How does a small helical protein hold a surface that is charged in one place and greasy in the next? Our target, a rhodanese-related sulfurtransferase from Campylobacterales, presents arginines and hydroxyl groups among exposed aromatic rings, largely on loops and helices. A binder has to cover the nonpolar patches while finding partners for the polar groups it takes out of water.

Here is the target: MNAYPTKDLFREKRKLPIIDIRTEQEWIQTGILEKSHTITFFDEMGNYNIESFLAELHGIIGKGKDNEFMLICRTGSRTGQIANYLAQSGYKPINLAGGIHYVLAQKSYEIVPYKK

And here is the starting binder: MSPEERRIAEIYQRDEEIENLFVRYIQARNIEEKVRVVDEFFRRFGVGSPEVAREFRRLMRAGDVEGIKRLLYDEYGEKDADLIAMLHVMADRL

In silico complex, binder last:
């Protein structure tokens, strides 16, 4: 499922965890959504490990697939495709369309500095 | 490389392409440079009809951000949501 990350969406879905799948460099450059969970999917070389990502995801949502969660990246492009892939496996992702760019443009959610 | 691995690798490439166009848009020095970037965005990703692309460019030249947002309302399906969202972001940065 895709949703525009508006103030209304964040208010309506305030209890859902937000997973930021970007790289550490991207988090440093822009900050992150407040209380978001930083779990890189693609490293800076474009490499990925599905099993490692799912292990970290399960640490947040549990091993079941019934709990909704939000995915954010730079533009929503990476997370749109990742959301489709996970949904085909029975997960309930919500892709934040337009990613961090949309949140910054709309000022729809608190952005905080990334602290390693 | 498996077909799934190939699809996943293409995901990374697509985001880079969108970001590169967005950076060019932000760095554009005048409206005509911005229009060229948007034109490439529509052409490259196959979003919208030629009529929508033409109207988008007309509204850009008129500085009509709210008109652009109205044009984008309900134009595209679920699978294009990321692209529509980025067009909204570009309109806000016009």
């Amino acid at each position: 499922m895709n949703a525009y990350p508006t103030k209304d969406l964040f208010r309506e879905k305030r209890k859902l965890p937000i997973i930021d799948i970007r790289t550490e460099q991207e988090w440093i450059q822009t900050g992150i959504l407040e209380k978001s969970h930083t779990i890189t999917f693609f490293d800076e070389m474009g490499n990925y490990n599905i099993e490692s990502f799912l292990a970290e995801l399960h640490g947040i949502i549990g091993k079941g697939k019934d709990n909704e969660f939000m995915l954010i990246c730079r533009t929503g492009s990476r997370t749109g495709q990742i959301a489709n892939y996970l949904a085909q496996s029975g997960y309930k992702p919500i892709n934040l369309a337009g990613g961090i760019h949309y949140v910054l443009a709309q000022k729809s959610y608190e952005i905080v500095p990334y602290k390693k | 490389m498996s077909p799934e691995e190939r699809r996943i690798a293409e995901i990374y490439q697509r985001d880079e392409e969108i970001e590169n166009l967005f950076v060019r848009y932000i760095q554009a020095r005048n409206i005509e440079e911005k229009v060229r970037v948007v034109d490439e965005f529509f052409r490259r990703f196959g979003v919208g009809s030629p009529e929508v692309a033409r109207e988008f460019r007309r509204l850009m030249r008129a500085g009509d951000v709210e008109g652009i947002k109205r044009l984008l309302y309900d134009e595209y399906g679920e699978k294009d949501a990321d692209l529509i969202a980025m067009l909204h972001v570009m309109a806000d940065r016009l």

Every structure and binding outcome here is computed; none has been measured.

The binder starts out using helices 1 and 5. On helix 1, Ile8, Ile11 and Tyr12 gather around the target's Phe42, while Asp15, Glu16 and Glu19 form salt bridges with the target's Arg74, and Asp15 also with its Arg78. Helix 5 runs from the target's N-terminus past its His101 and Tyr102. A script chooses the substitutions, always applying them to the best design so far.

Arg14Tyr/Met86Ala leaves the binder's predicted hold on the target far looser than that of the starting design. The binder's Arg14 was hydrogen-bonded to the target's Ser77, and its Met86 lay against the target's Thr75, Gly98 and His101. The variant cannot be placed reliably, so we have no new contacts to read. Alanine could well leave a gap, but we cannot divide the blame between the substitutions.

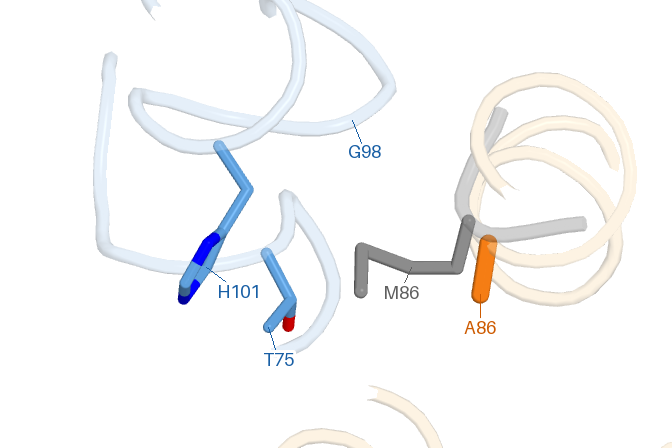
Met86Ala beside the target's Thr75, Gly98 and His101, with the old side chain gray, the new one orange and target residues blue, as in all close-ups. Here and below, any dashes link polar atoms that lie close in one sampled model; only those that persist from model to model count as bonds in the text.

Next is Phe22Leu, which is predicted to hurt binding. Both side chains touch the target's His101, so the partner is unchanged. A flat ring may simply fit against histidine better than a branched aliphatic group does.

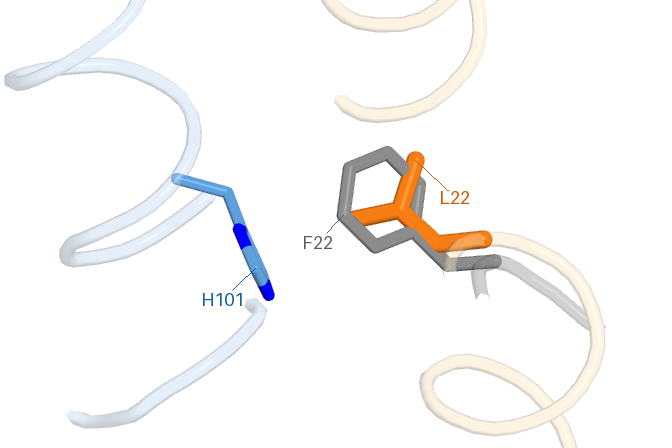
Phe22Leu beside the target's His101.

Under Ile11Asp, the modelled interface becomes much weaker. Isoleucine touched the target's Phe42, Arg78 and Gln81; aspartate keeps only Gln81, and the binder's Met86 loses the target's Gly98. A likely cost is shedding water from a carboxylate that gains no salt bridge, even with an arginine nearby.

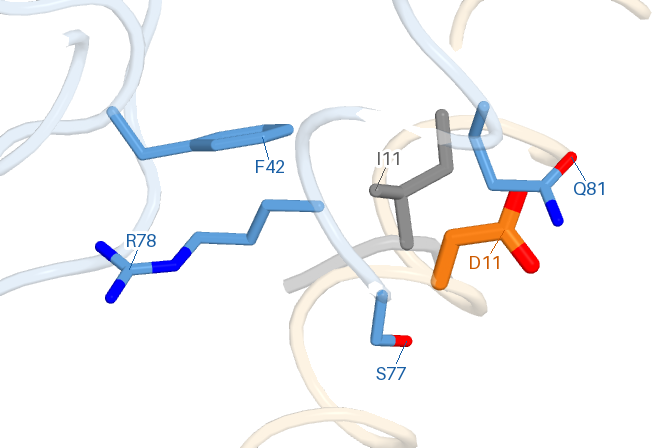
Ile11Asp among the target's Phe42, Ser77, Arg78 and Gln81.

The Met86Asn variant is expected to bind the target worse. Asparagine makes a hydrogen bond to the backbone of the target's Thr75, but gives up methionine's contacts with Gly98 and His101. Elsewhere, the binder gains contacts with the target's Tyr4 and Ile50 and loses some at Gly76 and Ser77. The new bond apparently cannot repay the loss of a long, flexible, nonpolar side chain.

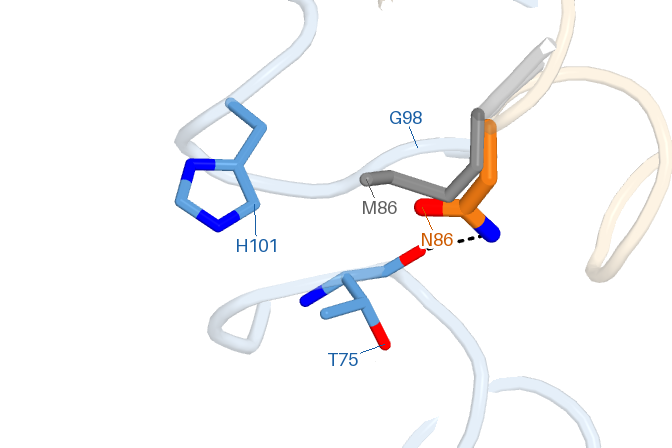
Met86Asn with the target's Thr75, Gly98 and His101.

For Glu19Asn, the computed call on binding is strongly unfavorable. Asparagine still touches the target's Arg74 and still hydrogen-bonds to its His101. What disappears is the salt bridge to Arg74, which points to the negative charge as the valuable feature.

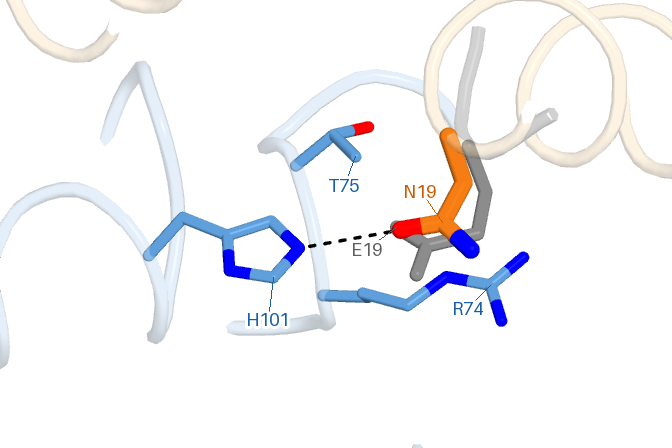
Glu19Asn near the target's Arg74, Thr75 and His101.

Arg14His/Asp15Leu loosens the predicted grip a great deal, and no dependable binding arrangement emerges. The binder's Arg14 had bonded to the target's Ser77, while its Asp15 paired with the target's Arg74 and Arg78 and hydrogen-bonded to Thr75. Leucine can make none of these polar interactions, which makes it the natural suspect, though it is not tested alone.

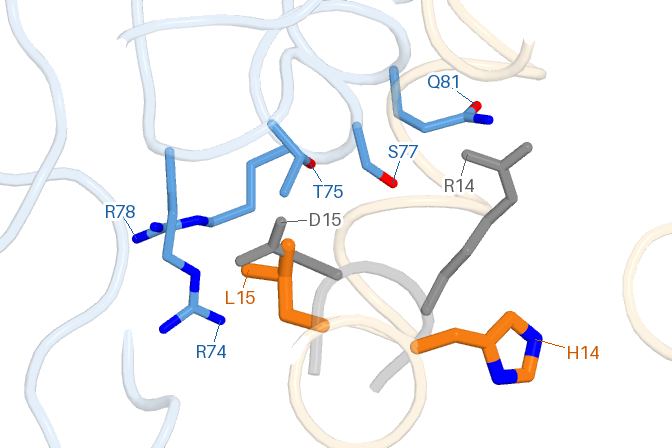
Arg14His/Asp15Leu laid onto the earlier design's pose, with the target's Arg74, Thr75, Ser77, Arg78 and Gln81.

Ile18Phe, in the model, seems to hurt binding. The ring touches the target's Thr75, just as isoleucine did. Over on helix 5, the binder's Asp82 trades its contact with the target's Ser77 for hydrogen bonds to Asn95 and the Gly98 backbone, and the binder's Asp92 loses its bond to the target's Gln106. Perhaps the extra bulk shifts how the helices sit.

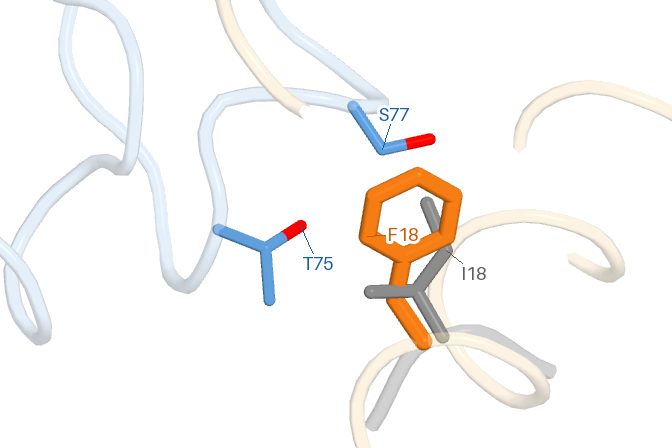
Ile18Phe beside the target's Thr75 and Ser77.

With Val89Ala, the interface is predicted to become far weaker. Valine reached the target's His101, Tyr102 and Ala105, whereas alanine reaches only His101; the binder's Asp82 also slips away from the target's Ser77. Valine's branches probably fill a hollow that a methyl group cannot. Nothing has displaced the starting design so far.

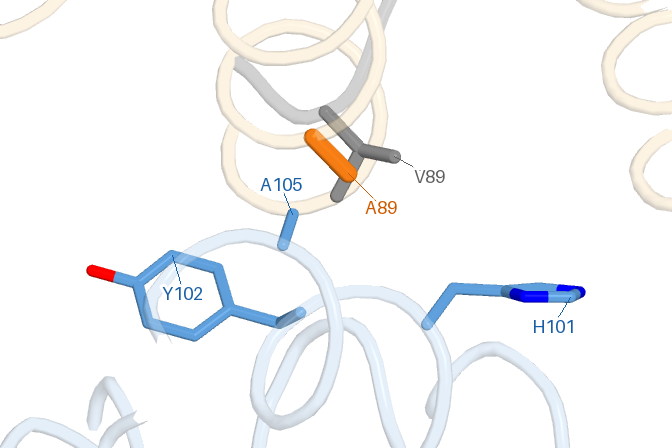
Val89Ala facing the target's His101, Tyr102 and Ala105.

The Arg93Tyr variant is predicted to bind better, and becomes the best design so far. Arginine had no lasting contact, while tyrosine rests against the target's Ala105. The binder's Tyr73, Ala81 and His88 also gain contact with the target's Tyr4, although some interactions with its Ser77 and Asn2 go, including the hydrogen bond from the binder's Arg14. Added nonpolar contact plausibly outweighs those losses.

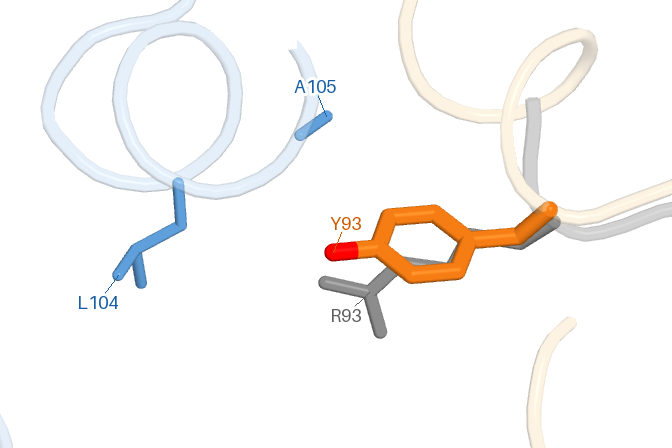
Arg93Tyr beside the target's Leu104 and Ala105.

Now with Tyr93 in place, Glu4Val/Phe22Tyr receives a neutral prediction. The binder's Glu4 only grazed the target's Tyr48, and valine finds no regular partner. Tyr22 keeps the contact with the target's His101, and the binder's Glu78 and Lys79 gain backbone hydrogen bonds with the target's Asn2. This fits a preference for a ring at position 22, although the two effects could be cancelling. We keep neither substitution.

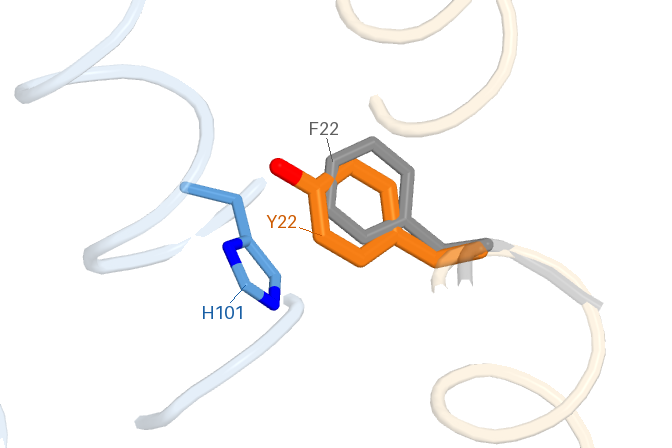
Phe22Tyr beside the target's His101.

Arg7Glu leaves the predicted hold about as it was, and is not kept. Neither side chain makes persistent contact with the target, which is presumably why even a charge reversal matters so little.

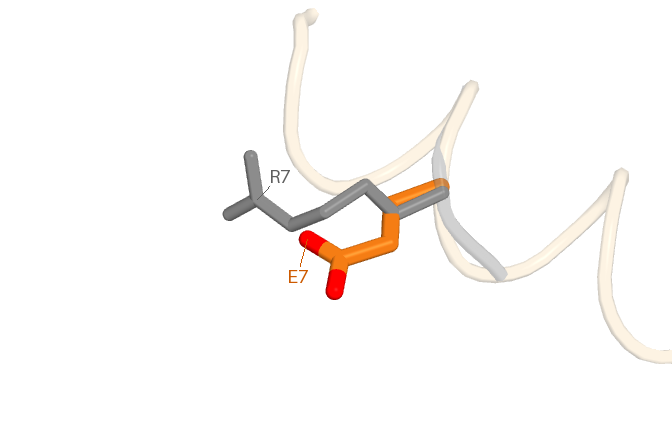
Arg7Glu, with no target residue close enough to be drawn.

Tyr12Trp looks neutral for predicted binding. In the best design so far, tyrosine touches the target's Phe42 and Gly46 and hydrogen-bonds to its Glu44 backbone. Tryptophan loses that bond but spreads across Phe42, Glu44, Gly46 and Arg78. It may be an even trade, and Tyr12 stays.

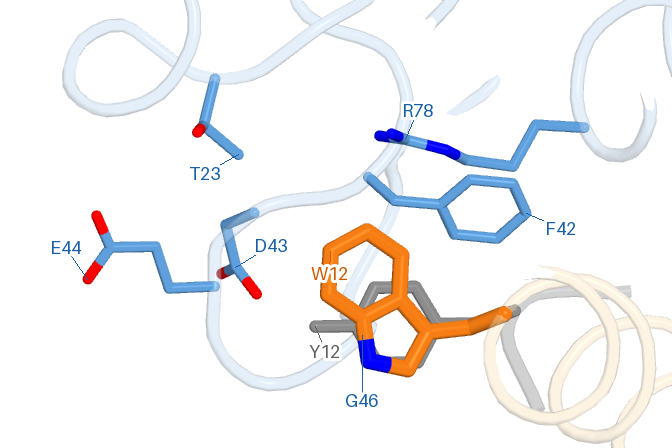
Tyr12Trp with the target's Thr23, Phe42, Asp43, Glu44, Gly46 and Arg78.

Under Glu19His, the computed interface weakens. Like asparagine, histidine keeps the contact with the target's Arg74 and the hydrogen bond to its His101, but loses the salt bridge. Gains at the target's Asn2, Gly76 and Ser77 come with a lost contact at its Tyr4. Both replacements for the binder's Glu19 suggest that hydrogen bonding cannot stand in for its charge.

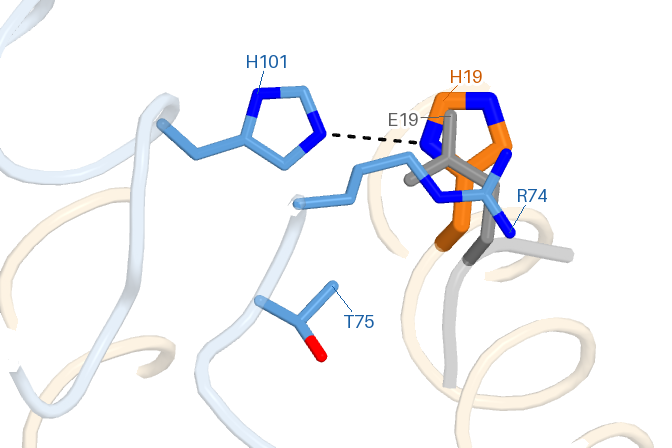
Glu19His near the target's Arg74, Thr75 and His101.

The Ile11Leu/Phe22Arg variant is expected to bind far worse. Leucine keeps the target's Gln81 but loses its Phe42 and Arg78. Arg22 touches and hydrogen-bonds to the target's His101, yet the binder's Glu19 loses its salt bridge to the target's Arg74, and contacts with the target's Tyr4 thin out. The new positive charge might compete for Glu19, but either substitution could be responsible.

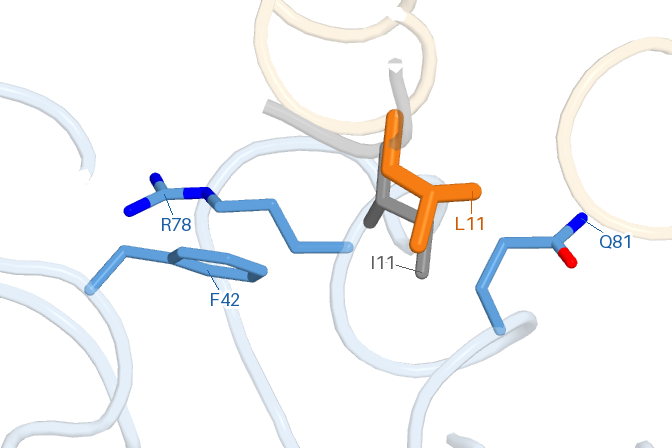
Ile11Leu among the target's Phe42, Arg78 and Gln81.

For Ile11Ser/Tyr12Trp, the predicted effect is favorable, and both substitutions join Tyr93 in the best design so far. Serine also gives up the target's Phe42 and Arg78, but keeps Gln81 and adds a backbone hydrogen bond with Ser77. Trp12 covers the target's Phe42, Glu44, Met45, Gly46 and Arg78. The start of helix 1 engages as well: the binder's Glu4 meets the target's Tyr85, Glu5 makes a backbone hydrogen bond with Tyr48, and Ile8 reaches Phe41.

Since Tyr12Trp alone was neutral, the gain points to serine, alone or in concert with tryptophan. A small, uncharged residue may let the helix settle closer, without the burial cost we suspected for aspartate.

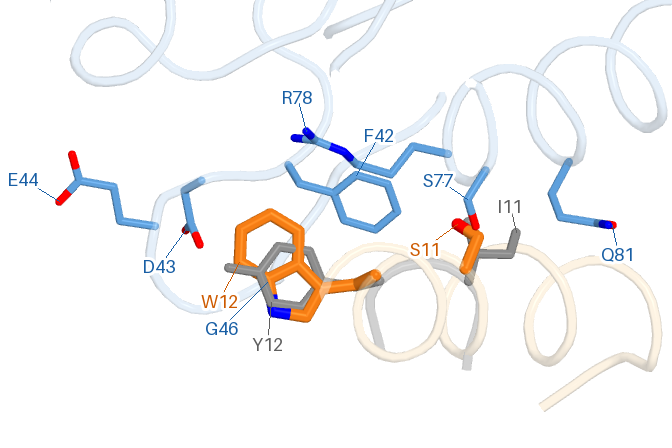
Ile11Ser/Tyr12Trp with the target's Phe42, Asp43, Glu44, Gly46, Ser77, Arg78 and Gln81.

Trp12Val leaves the modelled hold roughly unchanged, so we retain tryptophan. Of the broad patch that the ring covered, valine touches only the target's Phe42. The contacts do not explain why so much can be lost so cheaply, unless Phe42, which every residue tried here reaches, is the partner that matters.

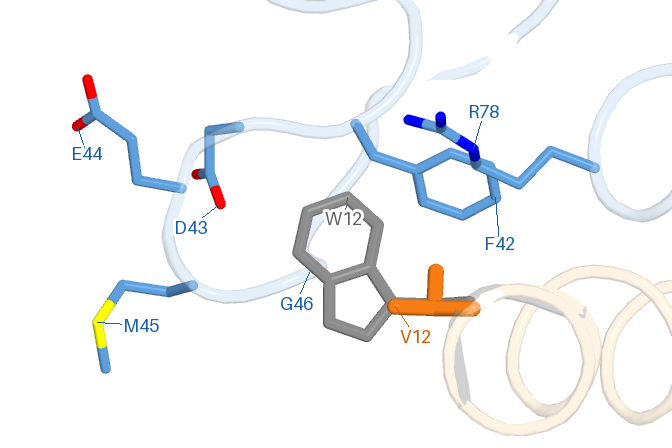
Trp12Val with the target's Phe42, Asp43, Glu44, Met45, Gly46 and Arg78.

The best design overall therefore carries Ile11Ser/Tyr12Trp/Arg93Tyr. It is predicted to bind far better than the start, and its interface is modelled with confidence.

Its sequence is: MSPEERRIAESWQRDEEIENLFVRYIQARNIEEKVRVVDEFFRRFGVGSPEVAREFRRLMRAGDVEGIKRLLYDEYGEKDADLIAMLHVMADYL

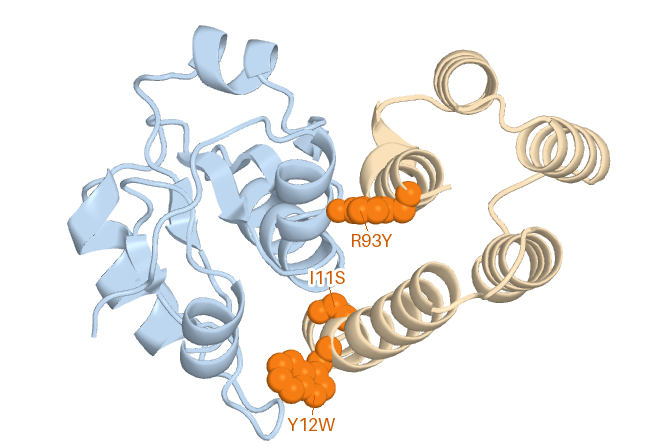
The whole final complex, with the target pale blue, the binder pale orange and the side chains that differ from the start as orange spheres.

So what does this target want? On binder helix 1, the predictions favor acids facing the target's Arg74 and Arg78, most clearly Glu19 and, on less direct evidence, Asp15. They favor small, neutral serine at binder position 11, with isoleucine over phenylalanine at 18 and a ring at 22 against the target's His101. Binder position 12 accepts tyrosine, tryptophan or valine against the target's Phe42, in the backgrounds tried.

On helix 5, they favor nonpolar side chains with enough reach: Met86 against the target's Thr75, Gly98 and His101, Val89 against its His101 and Tyr102, and Tyr93 against its Ala105. They advise against neutralizing the binder's Glu19, putting aspartate at 11, shrinking 89, or making 86 short and polar, even in exchange for a hydrogen bond.